# Pairing a minibinder with the edge of HypA

How does a small protein hold on to a surface that mixes exposed backbone, greasy side chains and charges of both signs? That is the problem posed by this site on the archaeal hydrogenase maturation factor HypA, where a β-strand runs beside a helix. The structures here are computed, and every verdict on binding is a prediction drawn from them, with nothing measured.

The target sequence: MHELSLADGMLKTVLEAAKKENAKKIKSIKLEMGEILLVNTEQLTFCFDVISKGTIAEGAKLEITFLKPRAICNKCGKEFNINSENDFPLLHISCDCGSNDVKILSGREFNIKSIKIEEN

The starting 72-residue minibinder: VDLSAFFRRKRRLRFRHRGDEIEIRYAPEPPERIVVKQKRRHPDGSITLRAVIFLGDHDEEEIVREVERFIN

The two are predicted to dock like this:
Amino acid sequence: MHELSLADGMLKTVLEAAKKENAKKIKSIKLEMGEILLVNTEQLTFCFDVISKGTIAEGAKLEITFLKPRAICNKCGKEFNINSENDFPLLHISCDCGSNDVKILSGREFNIKSIKIEEN
Amino acid sequence: VDLSAFFRRKRRLRFRHRGDEIEIRYAPEPPERIVVKQKRRHPDGSITLRAVIFLGDHDEEEIVREVERFIN
Repeated sequence: MHELSLADGMLKTVLEAAKKENAKKIKSIKLEMGEILLVNTEQLTFCFDVISKGTIAEGAKLEITFLKPRAICNKCGKEFNINSENDFPLLHISCDCGSNDVKILSGREFNIKSIKIEEN
Repeated sequence: VDLSAFFRRKRRLRFRHRGDEIEIRYAPEPPERIVVKQKRRHPDGSITLRAVIFLGDHDEEEIVREVERFIN
């Protein structure tokens, strides 16, 4: 499952970082996700809660921010936001100039930005 | 808080803020991170140790804002 694999990778990363800093508890995790990943936040949180039981990450608050995808037109060079509200971005992406010759610059991020820990 | 010396060298900076001991340091070993630790001594003799660990890319302004929020 996509969300389970992401949750597992996130858990391993935050545990490694926290342990190197002698943490006894991870309180929160700040996470940025690109909208093109199509991650279900409720599913991600559920998976994380399940796999984190018994670790110092148990009960950590996930603070999630979504990032809008960006594209650039190869014809006119205009950089623009992909409208993900109406269509799935992979179907039709076009520039205001009329060209469909575009490159996706961002929108697939899964970034662990920071964690807050306690040492005692 | 002025963190410019830290960012020029990406090393270690220690200072006090409102009686708390603050350390910001760069850790290059995987996972590469910036670690901000706060040590607070309470009147009853107890000690609170907490930290925020920045992973991945951040600009300096973002880190400054988050550090100020963390230590205040």

The binder's fourth strand pairs with target residues Lys113 to Glu119, while its Arg25, Arg33 and Lys37 form salt bridges with Glu21 on the target helix. Each trial mutates the parent sequence, meaning the best binder so far, and is compared with it. Residues belong to the binder unless assigned to the target.

## Where strand meets helix

What does p.Val52Leu/p.Ile53Leu do, given that Val52 rests on target Lys116 and Ile53 on target Glu21, Ile115 and Ile117? It scores far above the start and becomes the parent sequence. Both leucines keep those contacts, and Leu53 also reaches target Ala17. Arg33 now leans on target Glu21, while Phe54 eases off target Ser114. Closer packing may explain the gain, but neither mutation can claim it alone.

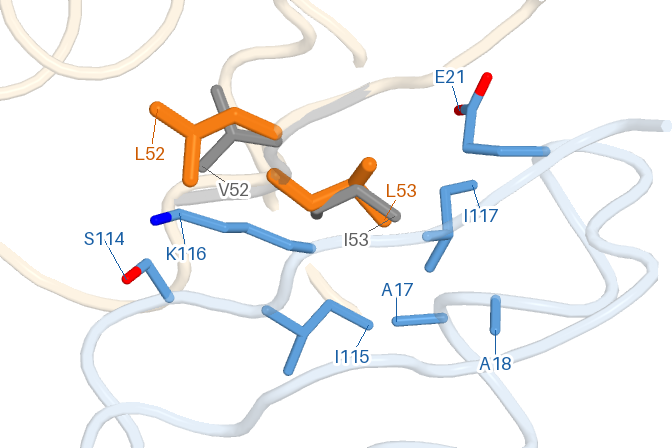
The p.Val52Leu/p.Ile53Leu site, with old side chains in gray, new ones in orange and target residues, including Ala17, Lys116 and Ile117, in blue. Dashes in these pictures mark polar contacts in a single prediction; only those that persist from model to model count as bonds in the text.

Arg33 lies against target Lys20 and Glu21, and Phe70, in the second helix, against target Lys116. How does p.Arg33Val/p.Phe70Leu fare? It is predicted to weaken binding greatly. The binder docks differently, and neither new residue keeps a steady contact. Losing a salt bridge and an aromatic surface together probably undermines the original arrangement.

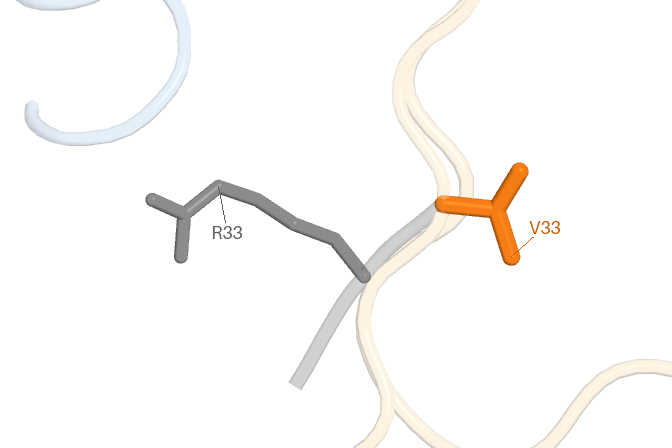
The p.Arg33Val site, with the old binder laid onto the new pose and no target residue close enough to draw.

What about p.Leu53Asp/p.Phe70Tyr, which alters the leucine between the target's helix and strand, and the ring on target Lys116? This scores far below the parent sequence, with no reliable placement of the binder. Aspartate would put a charge beside two target isoleucines, a likely cost, though the tyrosine may contribute.

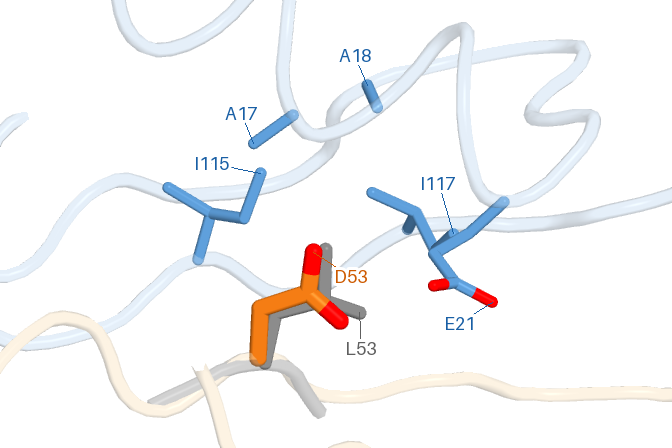
The p.Leu53Asp mutation laid onto the parent's pose, near target Glu21, Ile115 and Ile117.

Arg50 only grazes target residues 117 to 119, whereas Leu53 nestles against target Ala17, Ile115 and Ile117. What comes of p.Arg50Asn/p.Leu53Trp? The pair is expected to reduce affinity sharply, and no convincing complex emerges. Tryptophan is hydrophobic, but may be too large for this space.

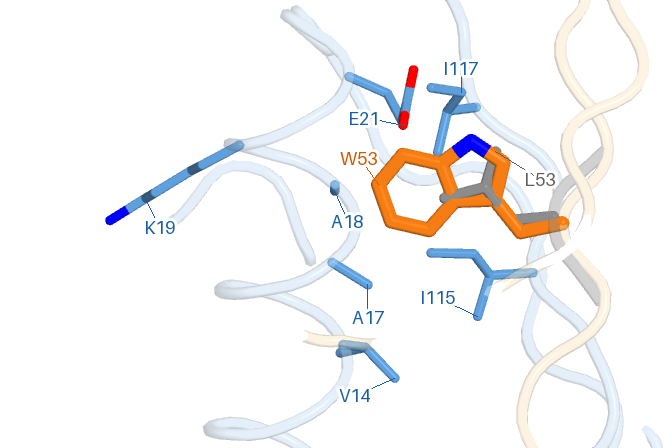
The p.Leu53Trp mutation laid onto the parent's pose, among target Val14, Ala17, Ile115 and Ile117.

How does p.Lys37Tyr/p.Leu53Thr do, changing that same leucine and the lysine that bridges target Glu21 and Glu119? It is predicted to be severely damaging, leaving the binder's position uncertain. Tyrosine lacks lysine's charge, and threonine is smaller and more polar than leucine, so either could be responsible.

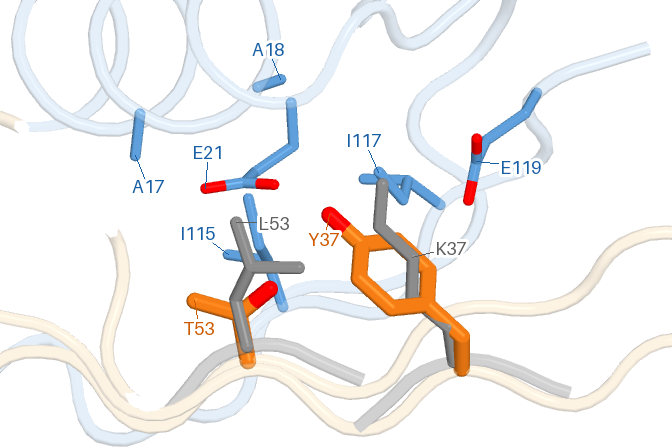
The p.Lys37Tyr/p.Leu53Thr pair laid onto the parent's pose, by target Glu21, Ile117 and Glu119.

## Around the target's glutamates

Arg25 and Arg33, on neighbouring strands, both pair with target Glu21. What follows from p.Arg25Tyr/p.Arg33Lys? The change is predicted to be tolerated, scoring level with the parent sequence, which stays. Tyr25 hydrogen-bonds to that glutamate, while Lys33 keeps the salt bridge and touches target Ala17. The carboxylate apparently still has suitable partners.

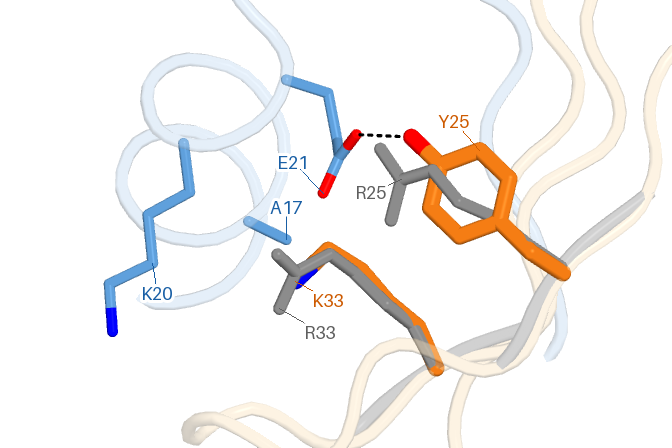
The p.Arg25Tyr/p.Arg33Lys pair beside target Ala17, Lys20 and Glu21.

Lys37 links the two target glutamates, and Phe54 merely brushes target Lys113 and Ser114. Where does p.Lys37Arg/p.Phe54Ala land? It scores far below the parent sequence and cannot be placed with confidence. The contacts do not explain this, since the charge is kept and the ring touched little. Phe54 might support the binder's own fold.

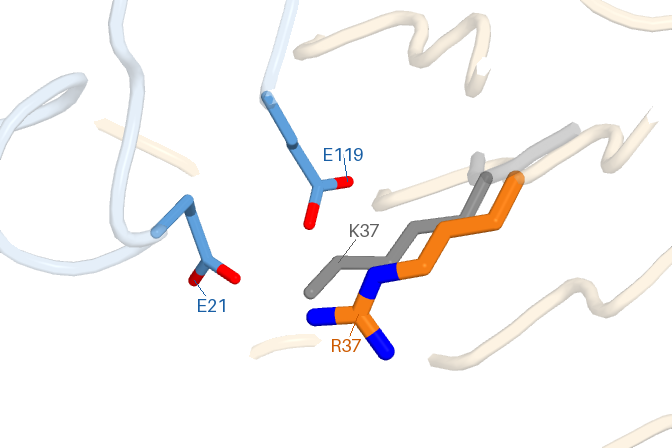
The p.Lys37Arg mutation laid onto the parent's pose, with target Glu21 and Glu119.

Ala51 meets target Ile117 through backbone pairing and packing, while Glu66 forms a salt bridge with target Lys30. What is the effect of p.Ala51Tyr/p.Glu66Trp? Predicted binding weakens greatly, with no well-defined complex. Crowding at the paired strands and loss of the salt bridge are both plausible causes.

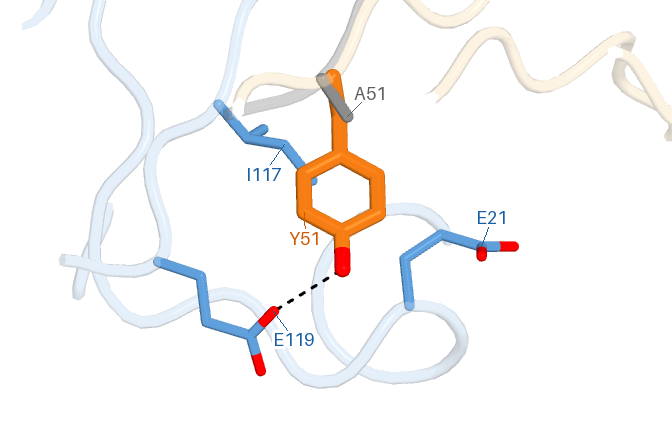
The p.Ala51Tyr site with target Glu21, Ile117 and Glu119.

Leu49 lies along target Glu119 and Asn120, and Lys37 pairs with target Glu21 and Glu119. How does the complex respond to p.Lys37Glu/p.Leu49Arg? A large drop in affinity is expected. The binder adopts another pose, with Glu37 bridging to target Lys20 and Arg49 to target Glu21. An acid placed between two acids probably disfavors the earlier arrangement.

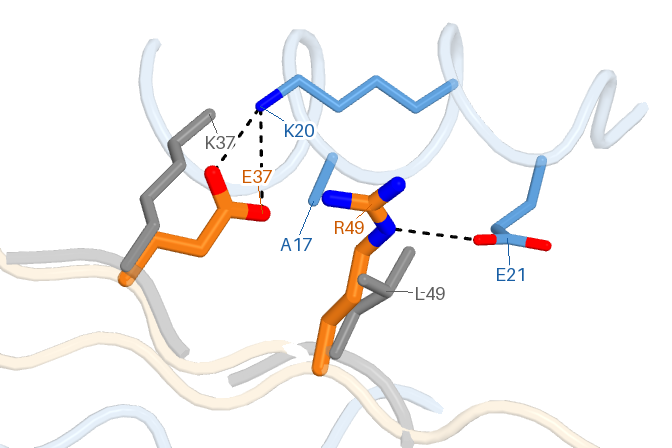
The p.Lys37Glu/p.Leu49Arg pair near target Lys20 and Glu21, with the old binder laid onto the new pose.

And p.Lys37Glu/p.Leu52Ile, which changes the same bridging lysine and the leucine resting on target Lys116? This too scores far below the parent sequence. In an altered pose, Glu37 again finds target Lys20, and Ile52 meets target Asn111. The shared charge reversal is the likelier cause, though it is not tested alone.

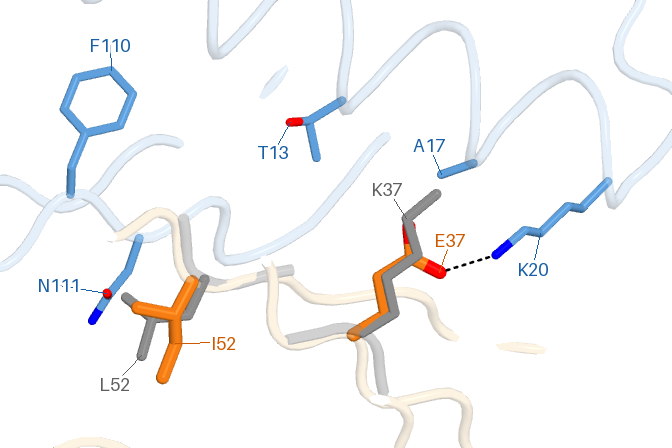
The p.Lys37Glu/p.Leu52Ile pair near target Lys20 and Asn111, with the old binder laid onto the new pose.

Ala27 scarcely reaches target Glu21, one of Lys37's two acidic partners. What happens with p.Ala27Glu/p.Lys37Gly? The pair is predicted to be highly damaging. The binder sits differently, with Glu27 near the like charge of target Glu16 and Gly37 making no lasting contact. Both mutations make this face less positive, which probably suits the target's glutamates poorly.

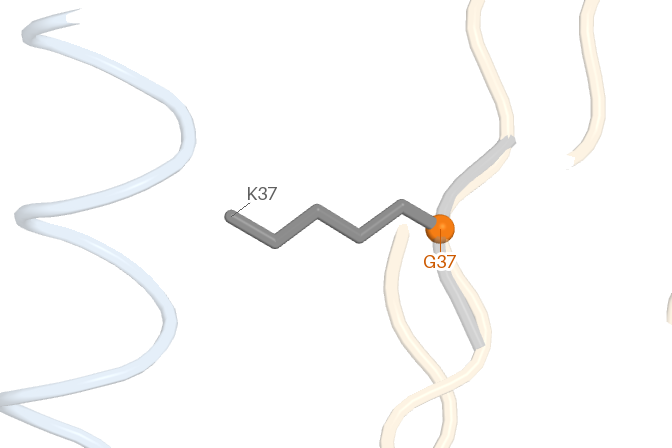
The p.Lys37Gly site, with the old binder laid onto the new pose and no target residue within drawing range.

## The flanking loops

Glu29 sits in a loop near the like charge of target Glu21, and Ala51 touches target Ile117. How does p.Glu29Phe/p.Ala51Ile compare? It scores far below the parent sequence and yields no trustworthy pose. Any relief from charge repulsion may be outweighed by a branched side chain where alanine fitted.

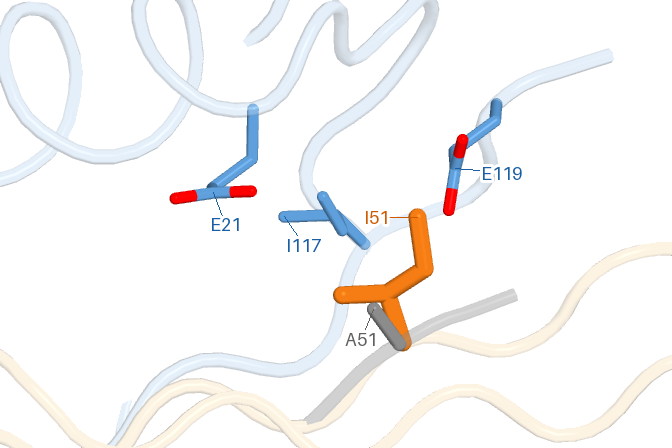
The p.Ala51Ile mutation laid onto the parent's pose, by target Glu21, Ile117 and Glu119.

Val35 touches target Glu21, and the loop residue His58 hydrogen-bonds to the backbone of target Lys113. What does p.Val35Ile/p.His58Tyr bring? It is expected to reduce affinity substantially. The binder shifts, with Tyr58 bonding to the backbone of target Arg108 and Ile35 skimming target Thr13. Lys37 loses its bridge to target Glu21, and Leu55 leaves target Ile112. The added bulk may not fit the original alignment.

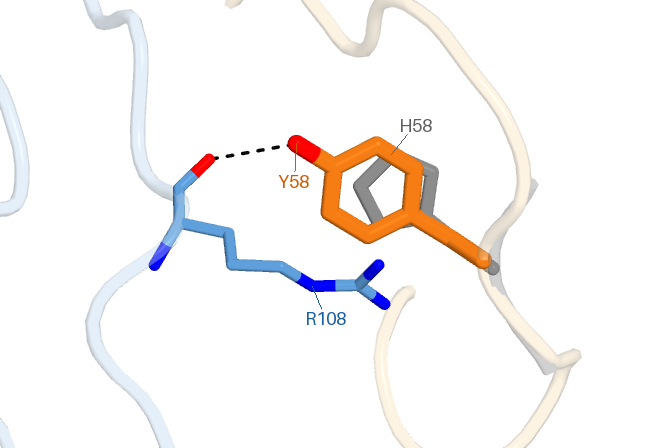
The p.His58Tyr site by target Arg108, with the old binder laid onto the new pose.

## Along and beside the paired strands

Leu49 contacts target Glu119 and Asn120, and Leu53 spans target Ala17, Glu21, Ile115 and Ile117. What results from p.Leu49Arg/p.Leu53Ile? It is predicted to strengthen binding and becomes the parent sequence. Arg49 preserves the packing and backbone hydrogen bonds, while Ile53, the starting residue, gives up only target Ala17. Arginine may suit the target's acidic tail, but no new salt bridge appears, so the contacts leave the gain unexplained.

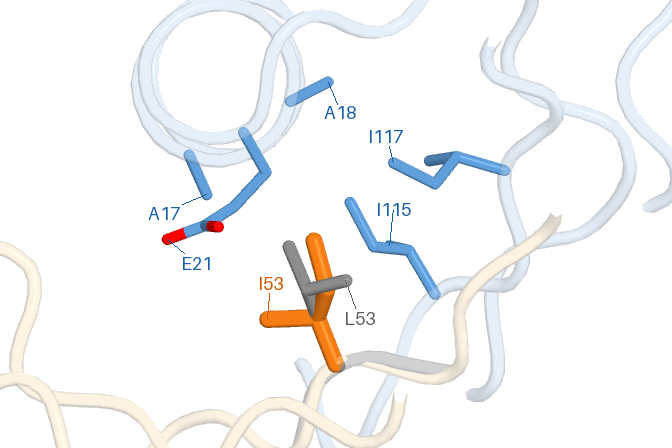
The p.Leu53Ile site among target Ala17, Glu21, Ile115 and Ile117.

With Arg50 now against target Glu118 and Leu52 on target Lys116, what does p.Arg50Lys/p.Leu52Tyr change? Expected affinity is about the same, and the parent sequence is kept. Tyr52 retains its contact and adds a hydrogen bond to target Ser114, while Lys50 hardly reaches the target. A small gain and a small loss may cancel.

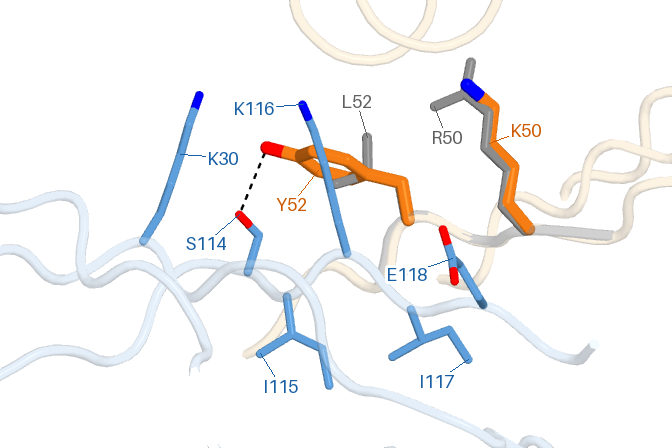
The p.Arg50Lys/p.Leu52Tyr pair opposite target Ser114, Lys116 and Glu118.

Ile47 hydrogen-bonds through its backbone to target Asn120, and Ala51 pairs with target Ile117. How is p.Ile47Ser/p.Ala51Phe received? It scores below the parent sequence. Phe51 keeps the strand pairing, but Ser47 makes only glancing contact, Lys37 loses its bridge to target Glu21, and Pro31 leaves target Lys20. The ring may be accommodated at its neighbours' expense.

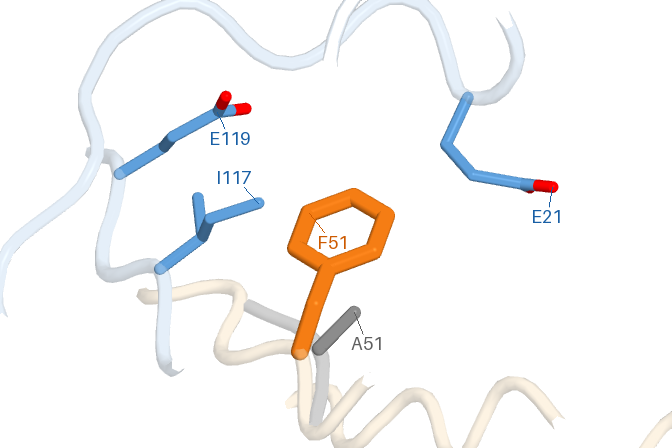
The p.Ala51Phe site with target Glu21, Ile117 and Glu119.

Ala27 now has no steady contact, while Lys37 still bridges target Glu21 and Glu119. What of p.Ala27Phe/p.Lys37Arg? Predicted binding is essentially unchanged, so the parent sequence stands. Arg37 holds both salt bridges, and Phe27 just brushes target Glu21. Glu62 gains a bridge to target Lys113, while Arg25 loses its own and Leu55 leaves target Ile112. Arginine can apparently serve at 37, which casts suspicion on p.Phe54Ala in the earlier pairing.

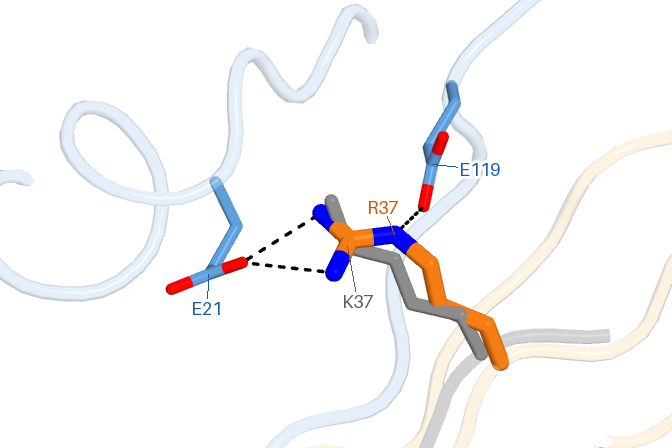
The p.Lys37Arg site with target Glu21 and Glu119.

## What HypA asks of a binder

The best design comes from the p.Leu49Arg/p.Leu53Ile trial. It scores far above the start, from which it differs only by p.Leu49Arg/p.Val52Leu, and its interface is confidently predicted.

Its sequence: VDLSAFFRRKRRLRFRHRGDEIEIRYAPEPPERIVVKQKRRHPDGSITRRALIFLGDHDEEEIVREVERFIN

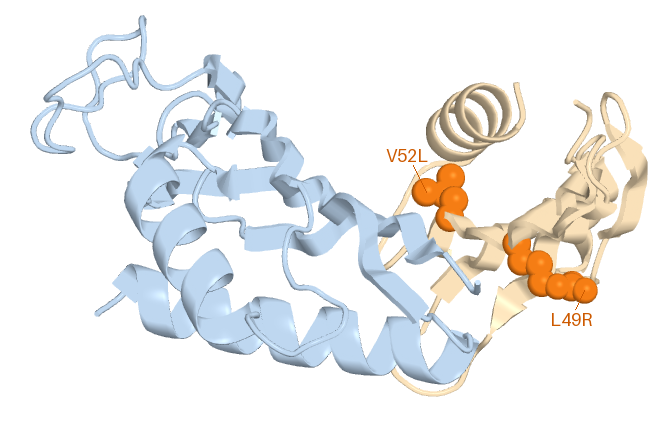
The whole final complex, with the target in pale blue, the binder in pale orange and side chains that differ from the start as orange spheres.

The predictions favor a binder strand whose positions 49, 51, 53 and 55 pair, backbone to backbone, with target Glu119, Ile117, Ile115 and Lys113. Along it, they favor a small alanine at 51 and a medium aliphatic residue, isoleucine or leucine, at 53. Leucine or tyrosine at 52 covers target Lys116, and arginine fits at 49.

Beside the strand, they favor lysine or arginine at 33 and 37, facing target Glu21 and, from 37, target Glu119. Val35, Phe54, His58, Glu66 and Phe70 are prudent to keep, although paired mutations leave their individual roles uncertain. The changes to avoid, on the same computed evidence, are bulk at 51, a polar or oversized side chain at 53, and loss of the positive charge at 37.